The target in this design run was flowering-promoting factor 1 from rosids, a small plant protein; the sequence used may be one domain of it. The binder was a nanobody of 115 residues. Residues are numbered sequentially along each chain, not by an antibody scheme.

Target sequence: MSGVWTFKNGVMRLVENPQGETSSRKKALVHLPSGEVVSSYSMLEEILTGLGWERYYGRDPDLFQFHKRSSIDLISLPGDFSKFNSVHMYDIVIKNPNIFHVRDT

Starting binder sequence: QVQLQESGGGLVQAGGSLRLSCAVSGIIASTYIMYWYRQAPGKQRELVAIILRDGETIYADSAKGRFTISRDNTKNTVYLQMDNLKPEDTAVYYCNAYRDRENYWGQGTQVTVSS

Folding the sequences together gives this model.
Amino acid sequence: MSGVWTFKNGVMRLVENPQGETSSRKKALVHLPSGEVVSSYSMLEEILTGLGWERYYGRDPDLFQFHKRSSIDLISLPGDFSKFNSVHMYDIVIKNPNIFHVRDT
Amino acid sequence: QVQLQESGGGLVQAGGSLRLSCAVSGIIASTYIMYWYRQAPGKQRELVAIILRDGETIYADSAKGRFTISRDNTKNTVYLQMDNLKPEDTAVYYCNAYRDRENYWGQGTQVTVSS
């Protein structure tokens, strides 16, 4: 048996390496001012918009992207929230200093 | 004075390997989250790899299976081993150290992969 089904947030997902503490840790993005976990793109959009980010509609319509007038950086996320992972979370942290935190779940 | 100095870039053939180094001074790298980013001409800066304070590593999809981030605490240096390089890996590679309100960037090192 190479994988284990897990239940999280009402969703069953196959975890192929459940024993790997260094390779399979699930992460959550926390909004420090509110103390809340970012649980949807709707919530994330509200937070980022309040920080001065605006939706960016680039060449790839399958992306969920933001830009900011004060920065040349772009936040580029997968259109499907189920693909939002730790890489995207840490990218958001560095682009919004002292606003977000990534923690293990 | 905090400095992050990247080195090890250069010109390499497709399929080749390079090892980038980020020499850190003025801070202790193992107490920061250390990142590698890259930026190709005309594109936004893209996250490549992360090494957390506890040593956990995280990779962007473009880097998985080909790149390895590591840290040598005795040399206060972070590495990016890049194997099976492709022309699309051509970019300036940047090291970053992040902790709380501290956000330090290096100046970057050029990697050029020829076909």

The site centered on a target helix that presents Ser86, Val87, Tyr90, Asp91, Val93, Ile94 and Lys95. Around it lay strand residues Lys27 and Asp104, and loop residues Thr22, Arg25, Ile72, Asp73, Leu74, Pro97 and Asn98. The site was therefore mixed: a greasy, partly aromatic ridge with charged groups near its edges.

In the starting model, binder residues Ile33, Tyr35, Ile50, Leu52 and Ile58 lay against the target's Tyr90. Binder Tyr98 reached Val93, Ile94 and Pro97, and binder Glu56 formed salt bridges with the target's Arg25 and Lys27. Structures and outcomes alike were computed, and nothing was tested at the bench. Each step below applied one or two swaps to the template, meaning the best design so far.

## Step 1: E102V + N103Q

Here is the takeaway for E102V + N103Q, both in CDR3: predicted binding improved, and the pair entered the template. Residue 102 had no steady target contact before or after. Asn103 had only grazed the target's Ile94 and Pro97, whereas the Gln103 side chain hydrogen-bonded to the backbone of Ile94. The pose also shifted: binder Leu47 gained Val87, while Ile33 and Asn96 lost most of their contact and Tyr35 lost a hydrogen bond to the Tyr90 backbone. The longer amide of glutamine probably helped it reach Ile94, though the two swaps were not separated.

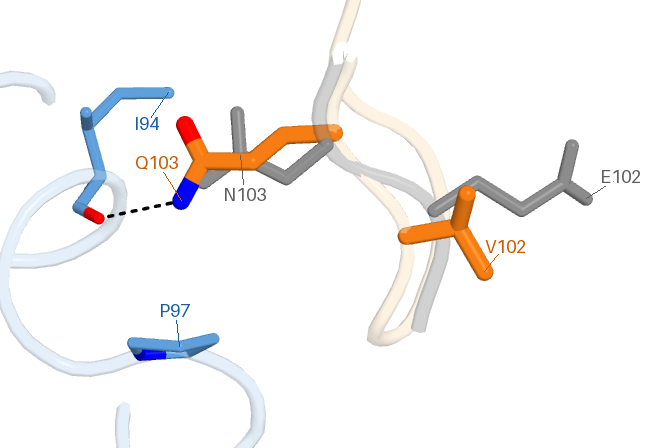
The swaps E102V and N103Q beside the target's Ile94 and Pro97, with old side chains in gray, new ones in orange and target residues in blue. Only one of the repeated predictions is pictured each time, with dashes for its possible hydrogen bonds; the description keeps to bonds found in a majority of the models.

## Step 2: V102R + Q103D

The predicted affinity of the V102R + Q103D variant, set against the template, came out far behind, so the template was unchanged. Gln103 had been hydrogen-bonded to the Ile94 backbone, while Val102 touched nothing steadily. With arginine and aspartate in their places, the model could not settle on a reliable placement, so no new contacts can be read. Aspartate is shorter than glutamine and charged, which may have suited this spot poorly, but arginine at 102 could equally have contributed.

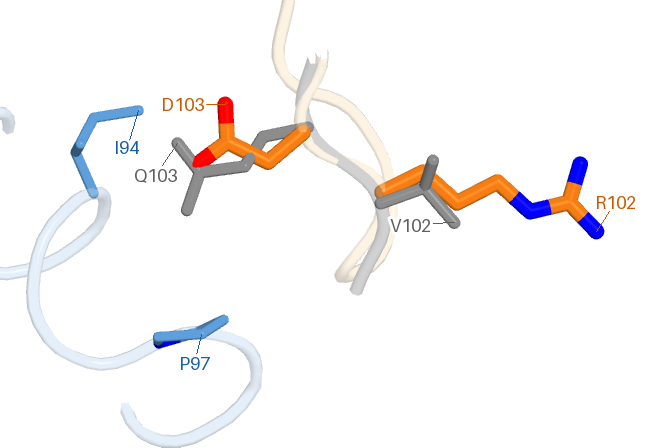
The swaps V102R and Q103D near the target's Ile94 and Pro97.

## Step 3: I50R + L52Y

Once I50R + L52Y was made in CDR2, the binder was predicted to grip the target far more loosely than the template did. The swaps were not kept. Ile50 and Leu52 had both rested against the target's Tyr90, forming part of the greasy center of the interface. The altered binder had no dependable modelled pose. A likely reason is that arginine brought a charge into a contact built from nonpolar surfaces; the share owed to the bulkier tyrosine is unknown.

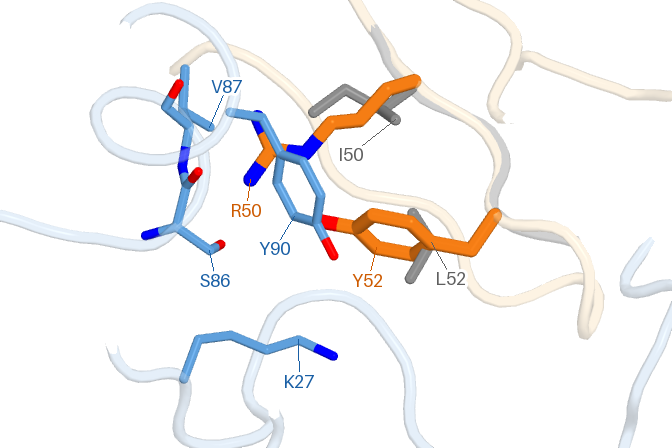
The swaps I50R and L52Y near the target's Lys27, Ser86, Val87 and Tyr90.

## Step 4: I33M + Q103N

Here is the takeaway for I33M + Q103N, one swap in CDR1 and one in CDR3: predicted binding deteriorated sharply, and the template stood. The contacts alone would not have suggested this. Met33 lay more fully against the target's Tyr90 than Ile33 had, and Asn103 kept the hydrogen bond to the Ile94 backbone while adding contact with that residue's side chain. Binder Arg101 even gained a hydrogen bond to Asn98. Nothing in the modelled contacts explains the loss, and neither swap can be singled out.

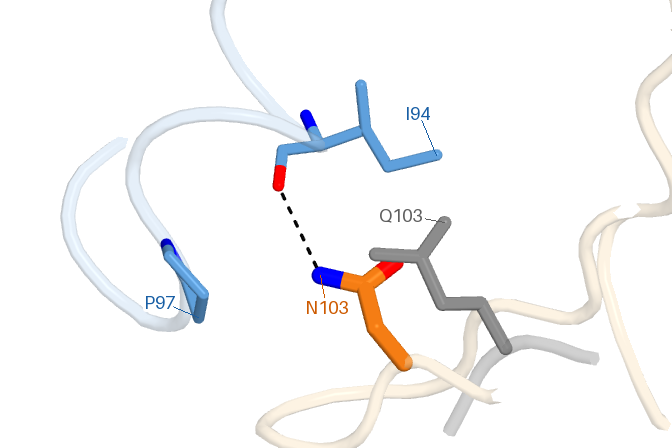
The Q103N swap beside the target's Ile94 and Pro97.

## Step 5: Y98R

The affinity of the Y98R variant was predicted to fall far behind that of the template, which therefore carried on unchanged. Tyr98, in CDR3, had lain against the target's Val93 and Ile94, two nonpolar side chains on the helix. With arginine there, the modelled complex lost its reliable pose. This was a single swap, so the predicted loss belongs to it. The plain inference is that a positive charge was a poor replacement for an aromatic ring over a greasy patch.

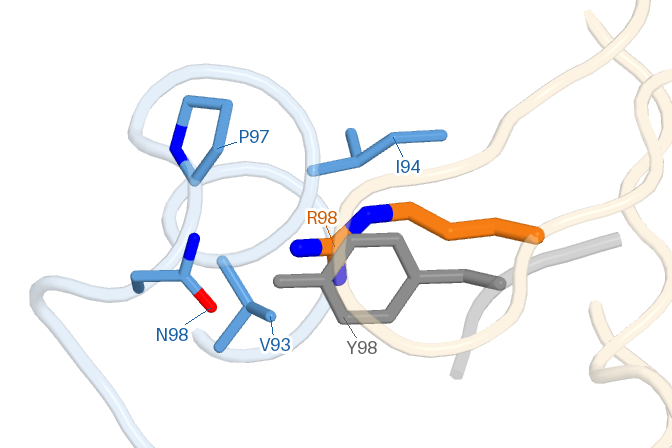
The Y98R swap near the target's Val93, Ile94, Pro97 and Asn98.

## Step 6: D54E

Once D54E was made in CDR2, the binder was expected to grip the target more loosely than the template did, and aspartate was retained. Asp54 had formed a salt bridge with the target's Arg25. Glutamate carries the same negative charge on a side chain one carbon longer, yet in the shifted pose it held no steady contact with the target. Since the charge was unchanged, side-chain length was probably what mattered.

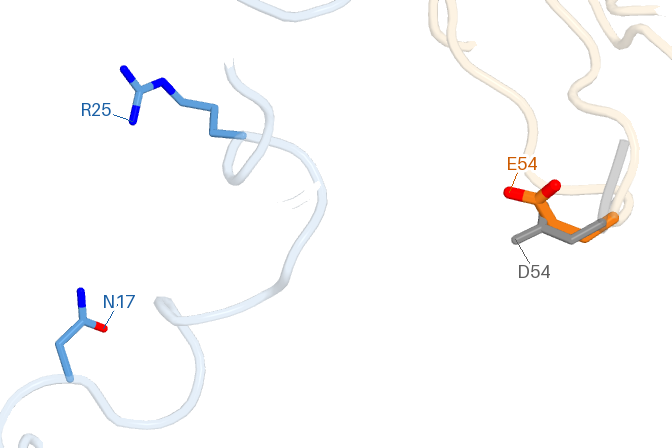
The D54E swap near the target's Asn17 and Arg25.

## Step 7: I33D

Here is the takeaway for I33D in CDR1: binding was predicted to improve, and Asp33 joined the template. Ile33 had only brushed the target's Tyr90, and Asp33 made no steady contact at all, although the pose moved somewhat. Little direct contact was given up, which may be why a charged residue could be accommodated here. The contacts do not show where the gain came from.

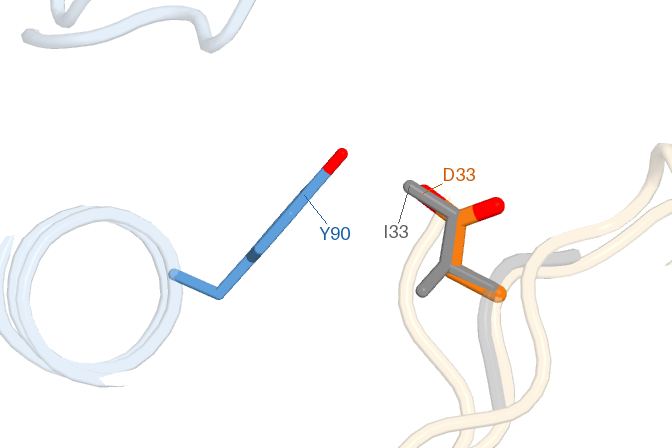
The I33D swap beside the target's Tyr90.

## Step 8: Y35E

The affinity of the Y35E variant, set against the template, was predicted to come out far behind, and the swap was dropped. Tyr35, also in CDR1, lay against both Tyr90 and Ile94 of the target, bridging two of the main residues on the helix. Glutamate left the model without a trustworthy pose. Replacing a broad aromatic ring with a negative charge probably removed nonpolar contact that this spot relied on. An acid two positions from Asp33 thus had a very different predicted effect.

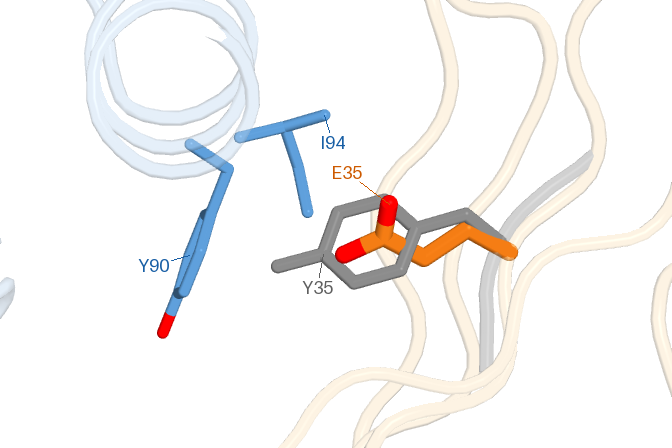
The Y35E swap near the target's Tyr90 and Ile94.

## Step 9: Y35D + L52R

Once Y35D + L52R was made, the binder was predicted to hold the target much more weakly than the template did, so neither swap was kept. Tyr35 had covered the target's Tyr90 and Ile94, and Leu52 had also lain against Tyr90. The model found no consistent placement for the altered binder. Both swaps put charge where nonpolar contact had been, which plausibly accounts for the loss, but their separate shares cannot be told.

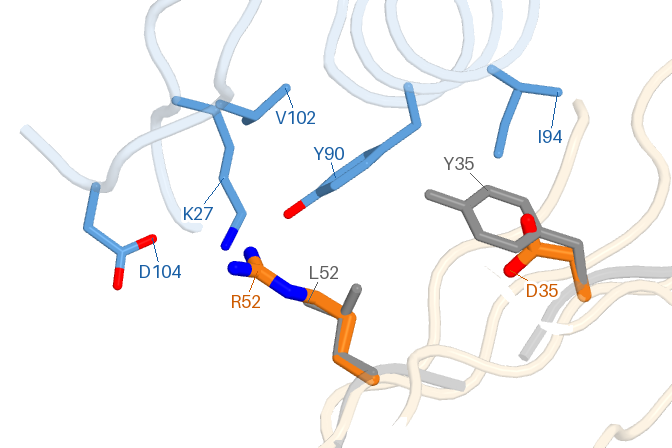
The swaps Y35D and L52R near the target's Lys27, Tyr90, Ile94, Val102 and Asp104.

## Step 10: I58Y + R101T

Here is the takeaway for I58Y + R101T, in CDR2 and CDR3: predicted binding deteriorated, and the template was left alone. Ile58 had touched the target's Tyr90; Tyr58 kept that contact and spread onto Lys27 and Ser86. At the other position, Arg101 had both hydrogen-bonded to and lain against Asn98, while Thr101 kept only the second contact. The wider reach of Tyr58 evidently did not bring a net gain. The larger ring may have fitted less well than compact isoleucine, but the change at 101 clouds that reading.

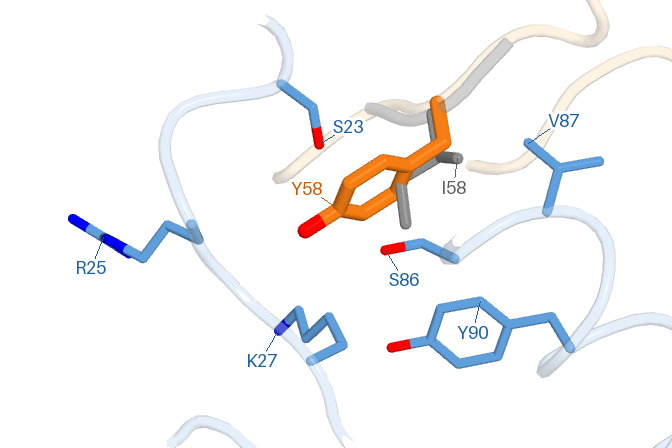
The I58Y swap among the target's Ser23, Arg25, Lys27, Ser86, Val87 and Tyr90.

## Step 11: Y98T + R101V

The computed affinity of the Y98T + R101V variant came out behind that of the template, so both CDR3 swaps were set aside. In the template, Tyr98 touched the target's Val93, Ile94 and Pro97, and its side chain hydrogen-bonded to the backbone of Asn98. Thr98 kept only Ile94. Val101 still lay against Asn98 but had lost arginine's hydrogen bond. Threonine is much smaller than tyrosine, so lost coverage is a reasonable explanation, though not one that separates the two swaps.

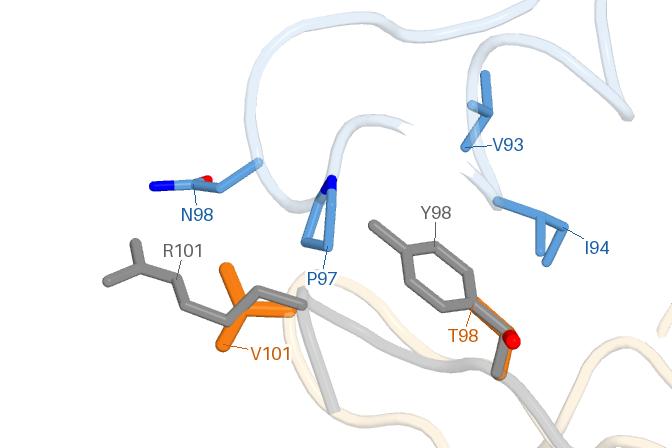
The swaps Y98T and R101V near the target's Val93, Ile94, Pro97 and Asn98.

## Step 12: Y98N

Once Y98N was made, the binder was predicted to grip the target about as tightly as the template did. With no clear advantage, it was not carried forward. Asn98 kept contact with the target's Ile94 but gave up Val93, Pro97 and the hydrogen bond to the Asn98 backbone. So large a loss of contact would ordinarily suggest weaker binding, and the modelled contacts do not explain why none was predicted. Tyrosine was evidently not the only residue this position could accept.

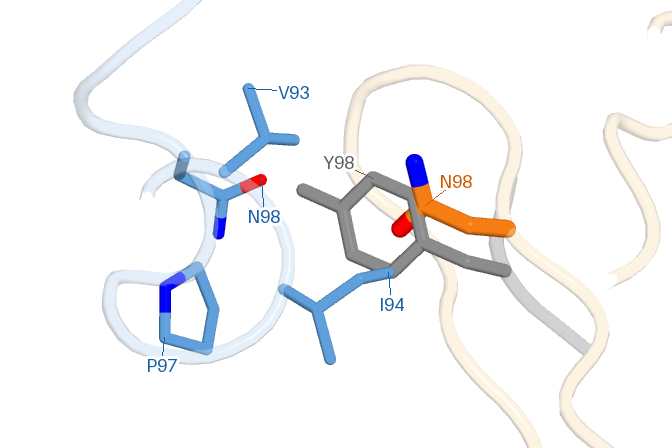
The Y98N swap near the target's Val93, Ile94, Pro97 and Asn98.

## Step 13: Y35D + R101S

Here is the takeaway for Y35D + R101S: binding was predicted to deteriorate badly, and the template remained in place. Tyr35 had again been lying against the target's Tyr90 and Ile94, while Arg101 had held Asn98 through a hydrogen bond and close contact. No reliable pose emerged for the altered pair. Aspartate at 35 is small and charged where the template had a broad ring, a likely source of trouble, although the serine was changed in at the same time.

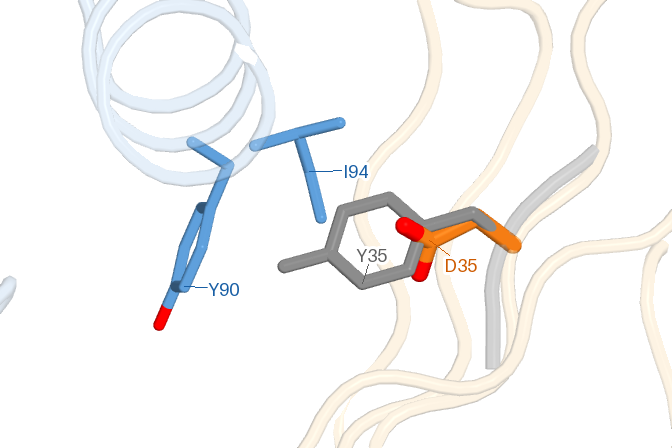
The Y35D swap near the target's Tyr90 and Ile94.

## Step 14: R53S + R101G

The affinity of the R53S + R101G variant, set against the template, was predicted to come out ahead, and both swaps were carried forward. Residue 53, in CDR2, had no steady target contact as arginine or as serine. Arg101 had hydrogen-bonded to and lain against the target's Asn98; Gly101, with no side chain beyond a hydrogen, only grazed Pro97 and Asn98. The binder thus improved in the prediction while losing visible contact. The contacts do not explain this, and the two swaps were not tested apart.

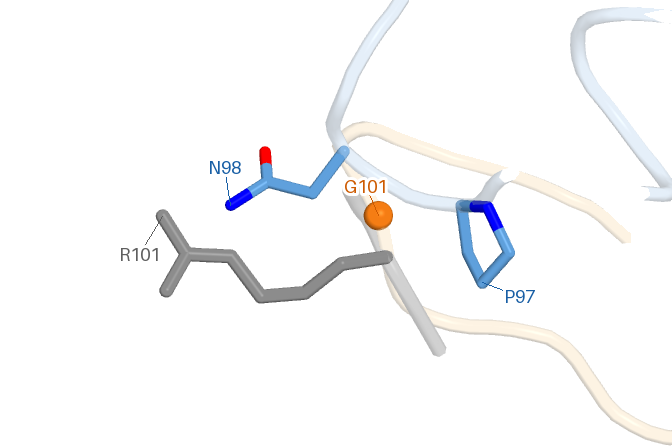
The R101G swap beside the target's Pro97 and Asn98.

## Step 15: L52F + I58N

Once L52F + I58N was made in CDR2, the binder was expected to grip the target far more loosely than the template did, and the swaps were rejected. Leu52 and Ile58 had both lain against the target's Tyr90. With phenylalanine and asparagine instead, the model gave no dependable placement. Asparagine's polar side chain was probably a poor stand-in for isoleucine in this nonpolar contact, but the larger phenylalanine may have contributed too.

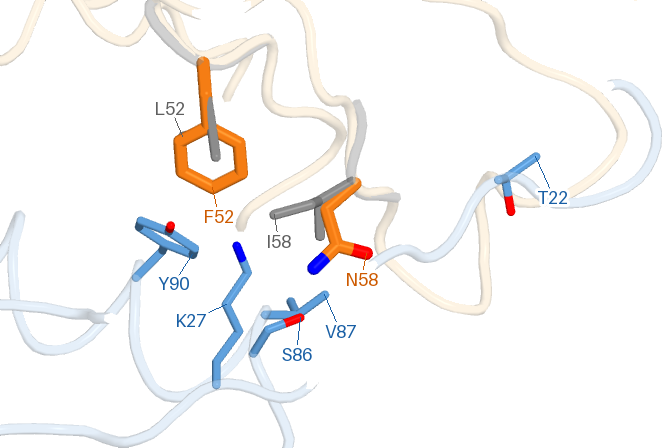
The swaps L52F and I58N near the target's Thr22, Lys27, Ser86, Val87 and Tyr90.

## Step 16: T57L

Here is the takeaway for T57L in CDR2: predicted binding held steady, and the template kept its threonine. Thr57 had merely skimmed the target's Thr22, and Leu57 did the same. Exchanging a small polar side chain for a larger greasy one therefore changed little at the interface. The slight contact on both sides of the swap is probably why the prediction barely moved.

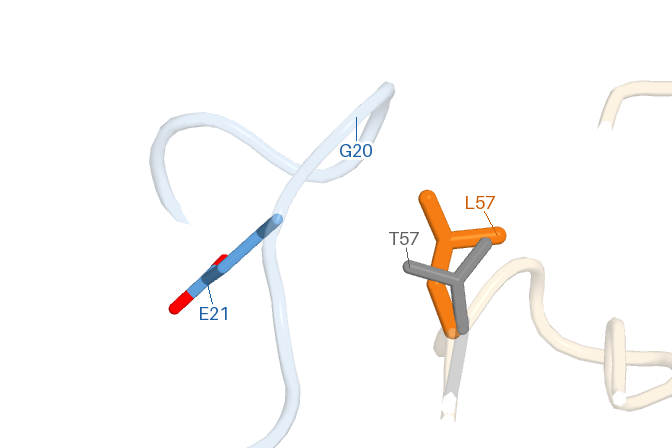
The T57L swap near the target's Gly20 and Glu21.

## Step 17: T57P + Y98R

The affinity of the T57P + Y98R variant was predicted to come out behind that of the template, and neither swap was kept. Pro57 lost the faint touch on the target's Thr22. Arg98 still lay against Val93 and Ile94 but gave up Pro97 and the hydrogen bond to the Asn98 backbone, while binder Gln103 gained contact with the Ile94 side chain. As before, a charged arginine probably suited the greasy patch less well than tyrosine, though proline may have added to the loss.

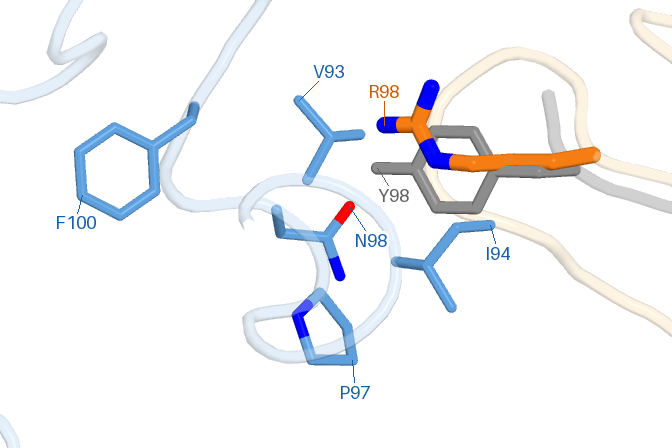
The Y98R swap near the target's Val93, Ile94, Pro97, Asn98 and Phe100.

## Step 18: I58L + N96S

Once I58L + N96S was made, the binder was predicted to grip the target far more loosely than the template did, so the template was unchanged. Yet the listed contacts were the same: Leu58 lay against the target's Tyr90 as Ile58 had, and Ser96 grazed Ile94 as Asn96 had. Leucine and isoleucine are equally greasy but branch differently, so shape may have mattered at 58. The contacts themselves do not account for so large a drop.

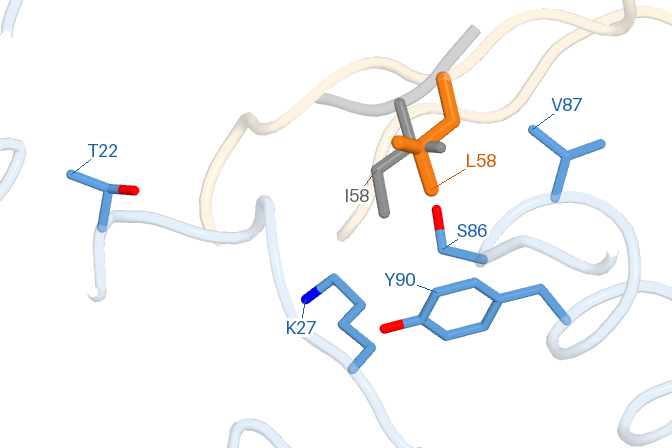
The I58L swap near the target's Thr22, Lys27, Ser86, Val87 and Tyr90.

## Step 19: Y98W + Q103V

Here is the takeaway for Y98W + Q103V in CDR3: predicted binding deteriorated greatly, and the pair was discarded. Trp98 kept the target's Val93 and Ile94 but lost Pro97 and the hydrogen bond to the Asn98 backbone. Val103 touched Ile94 but could not keep glutamine's side-chain hydrogen bond to its backbone. Elsewhere, Asp54 lost its salt bridge with Arg25, and Trp105 lost Ile94. The exchange of polar bonds for greasy contact probably cost more than it returned, with the two swaps inseparable.

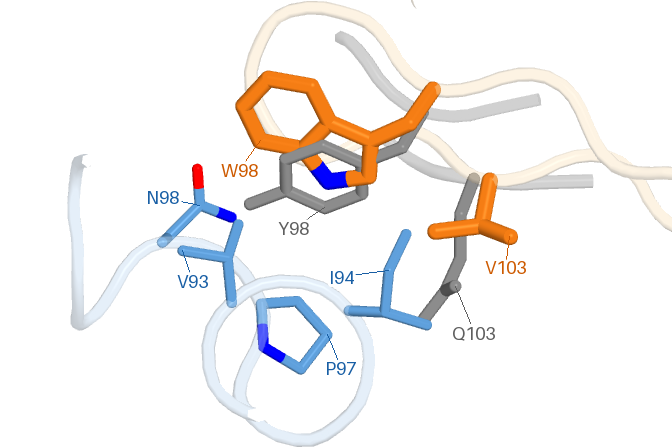
The swaps Y98W and Q103V near the target's Val93, Ile94, Pro97 and Asn98.

## The final design

The best design overall was the template from step 14, which carried I33D, R53S, R101G, E102V and N103Q. It was predicted to bind far better than the starting nanobody, with a confident modelled interface.

Final binder sequence: QVQLQESGGGLVQAGGSLRLSCAVSGIIASTYDMYWYRQAPGKQRELVAIILSDGETIYADSAKGRFTISRDNTKNTVYLQMDNLKPEDTAVYYCNAYRDGVQYWGQGTQVTVSS

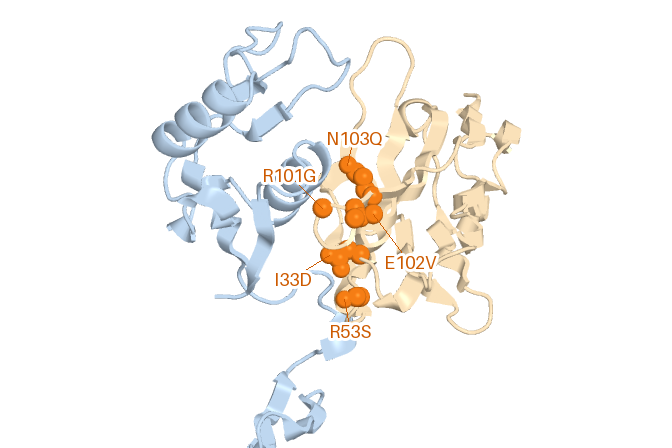
The whole final complex, with the target in pale blue, the binder in pale orange and the side chains that differ from the start shown as orange spheres.

## What this target wants from a binder

The predictions favored a nonpolar center over the target's Tyr90 and Ile94. At binder position 35 they favored tyrosine: glutamate alone was far worse, and aspartate failed in both pairs that included it. Positions 50, 52 and 58 favored the original isoleucine, leucine and isoleucine. Charged, polar or bulkier replacements there all lost ground, as did leucine at 58, but always in pairs, so the fault at each position remains uncertain.

Around that center, placement of polar groups mattered. Aspartate at 54 suited Arg25, and the longer glutamate did not. Glu56 paired with Arg25 and Lys27 but was never varied. Glutamine at 103 was favored for its bond to the Ile94 backbone; aspartate, asparagine and valine all appeared in losing pairs.

Position 98 should avoid arginine, which lost alone and in company. Tyrosine made the fullest contacts, yet asparagine was predicted to be about equal. Aspartate was favored at 33, and glycine at 101 came with a gain shared with serine at 53. Position 57 tolerated leucine. The broader lesson is to keep charge off the Tyr90 and Ile94 surface, place it where Arg25 and Lys27 can answer it, and not assume that more contact means a better predicted binder.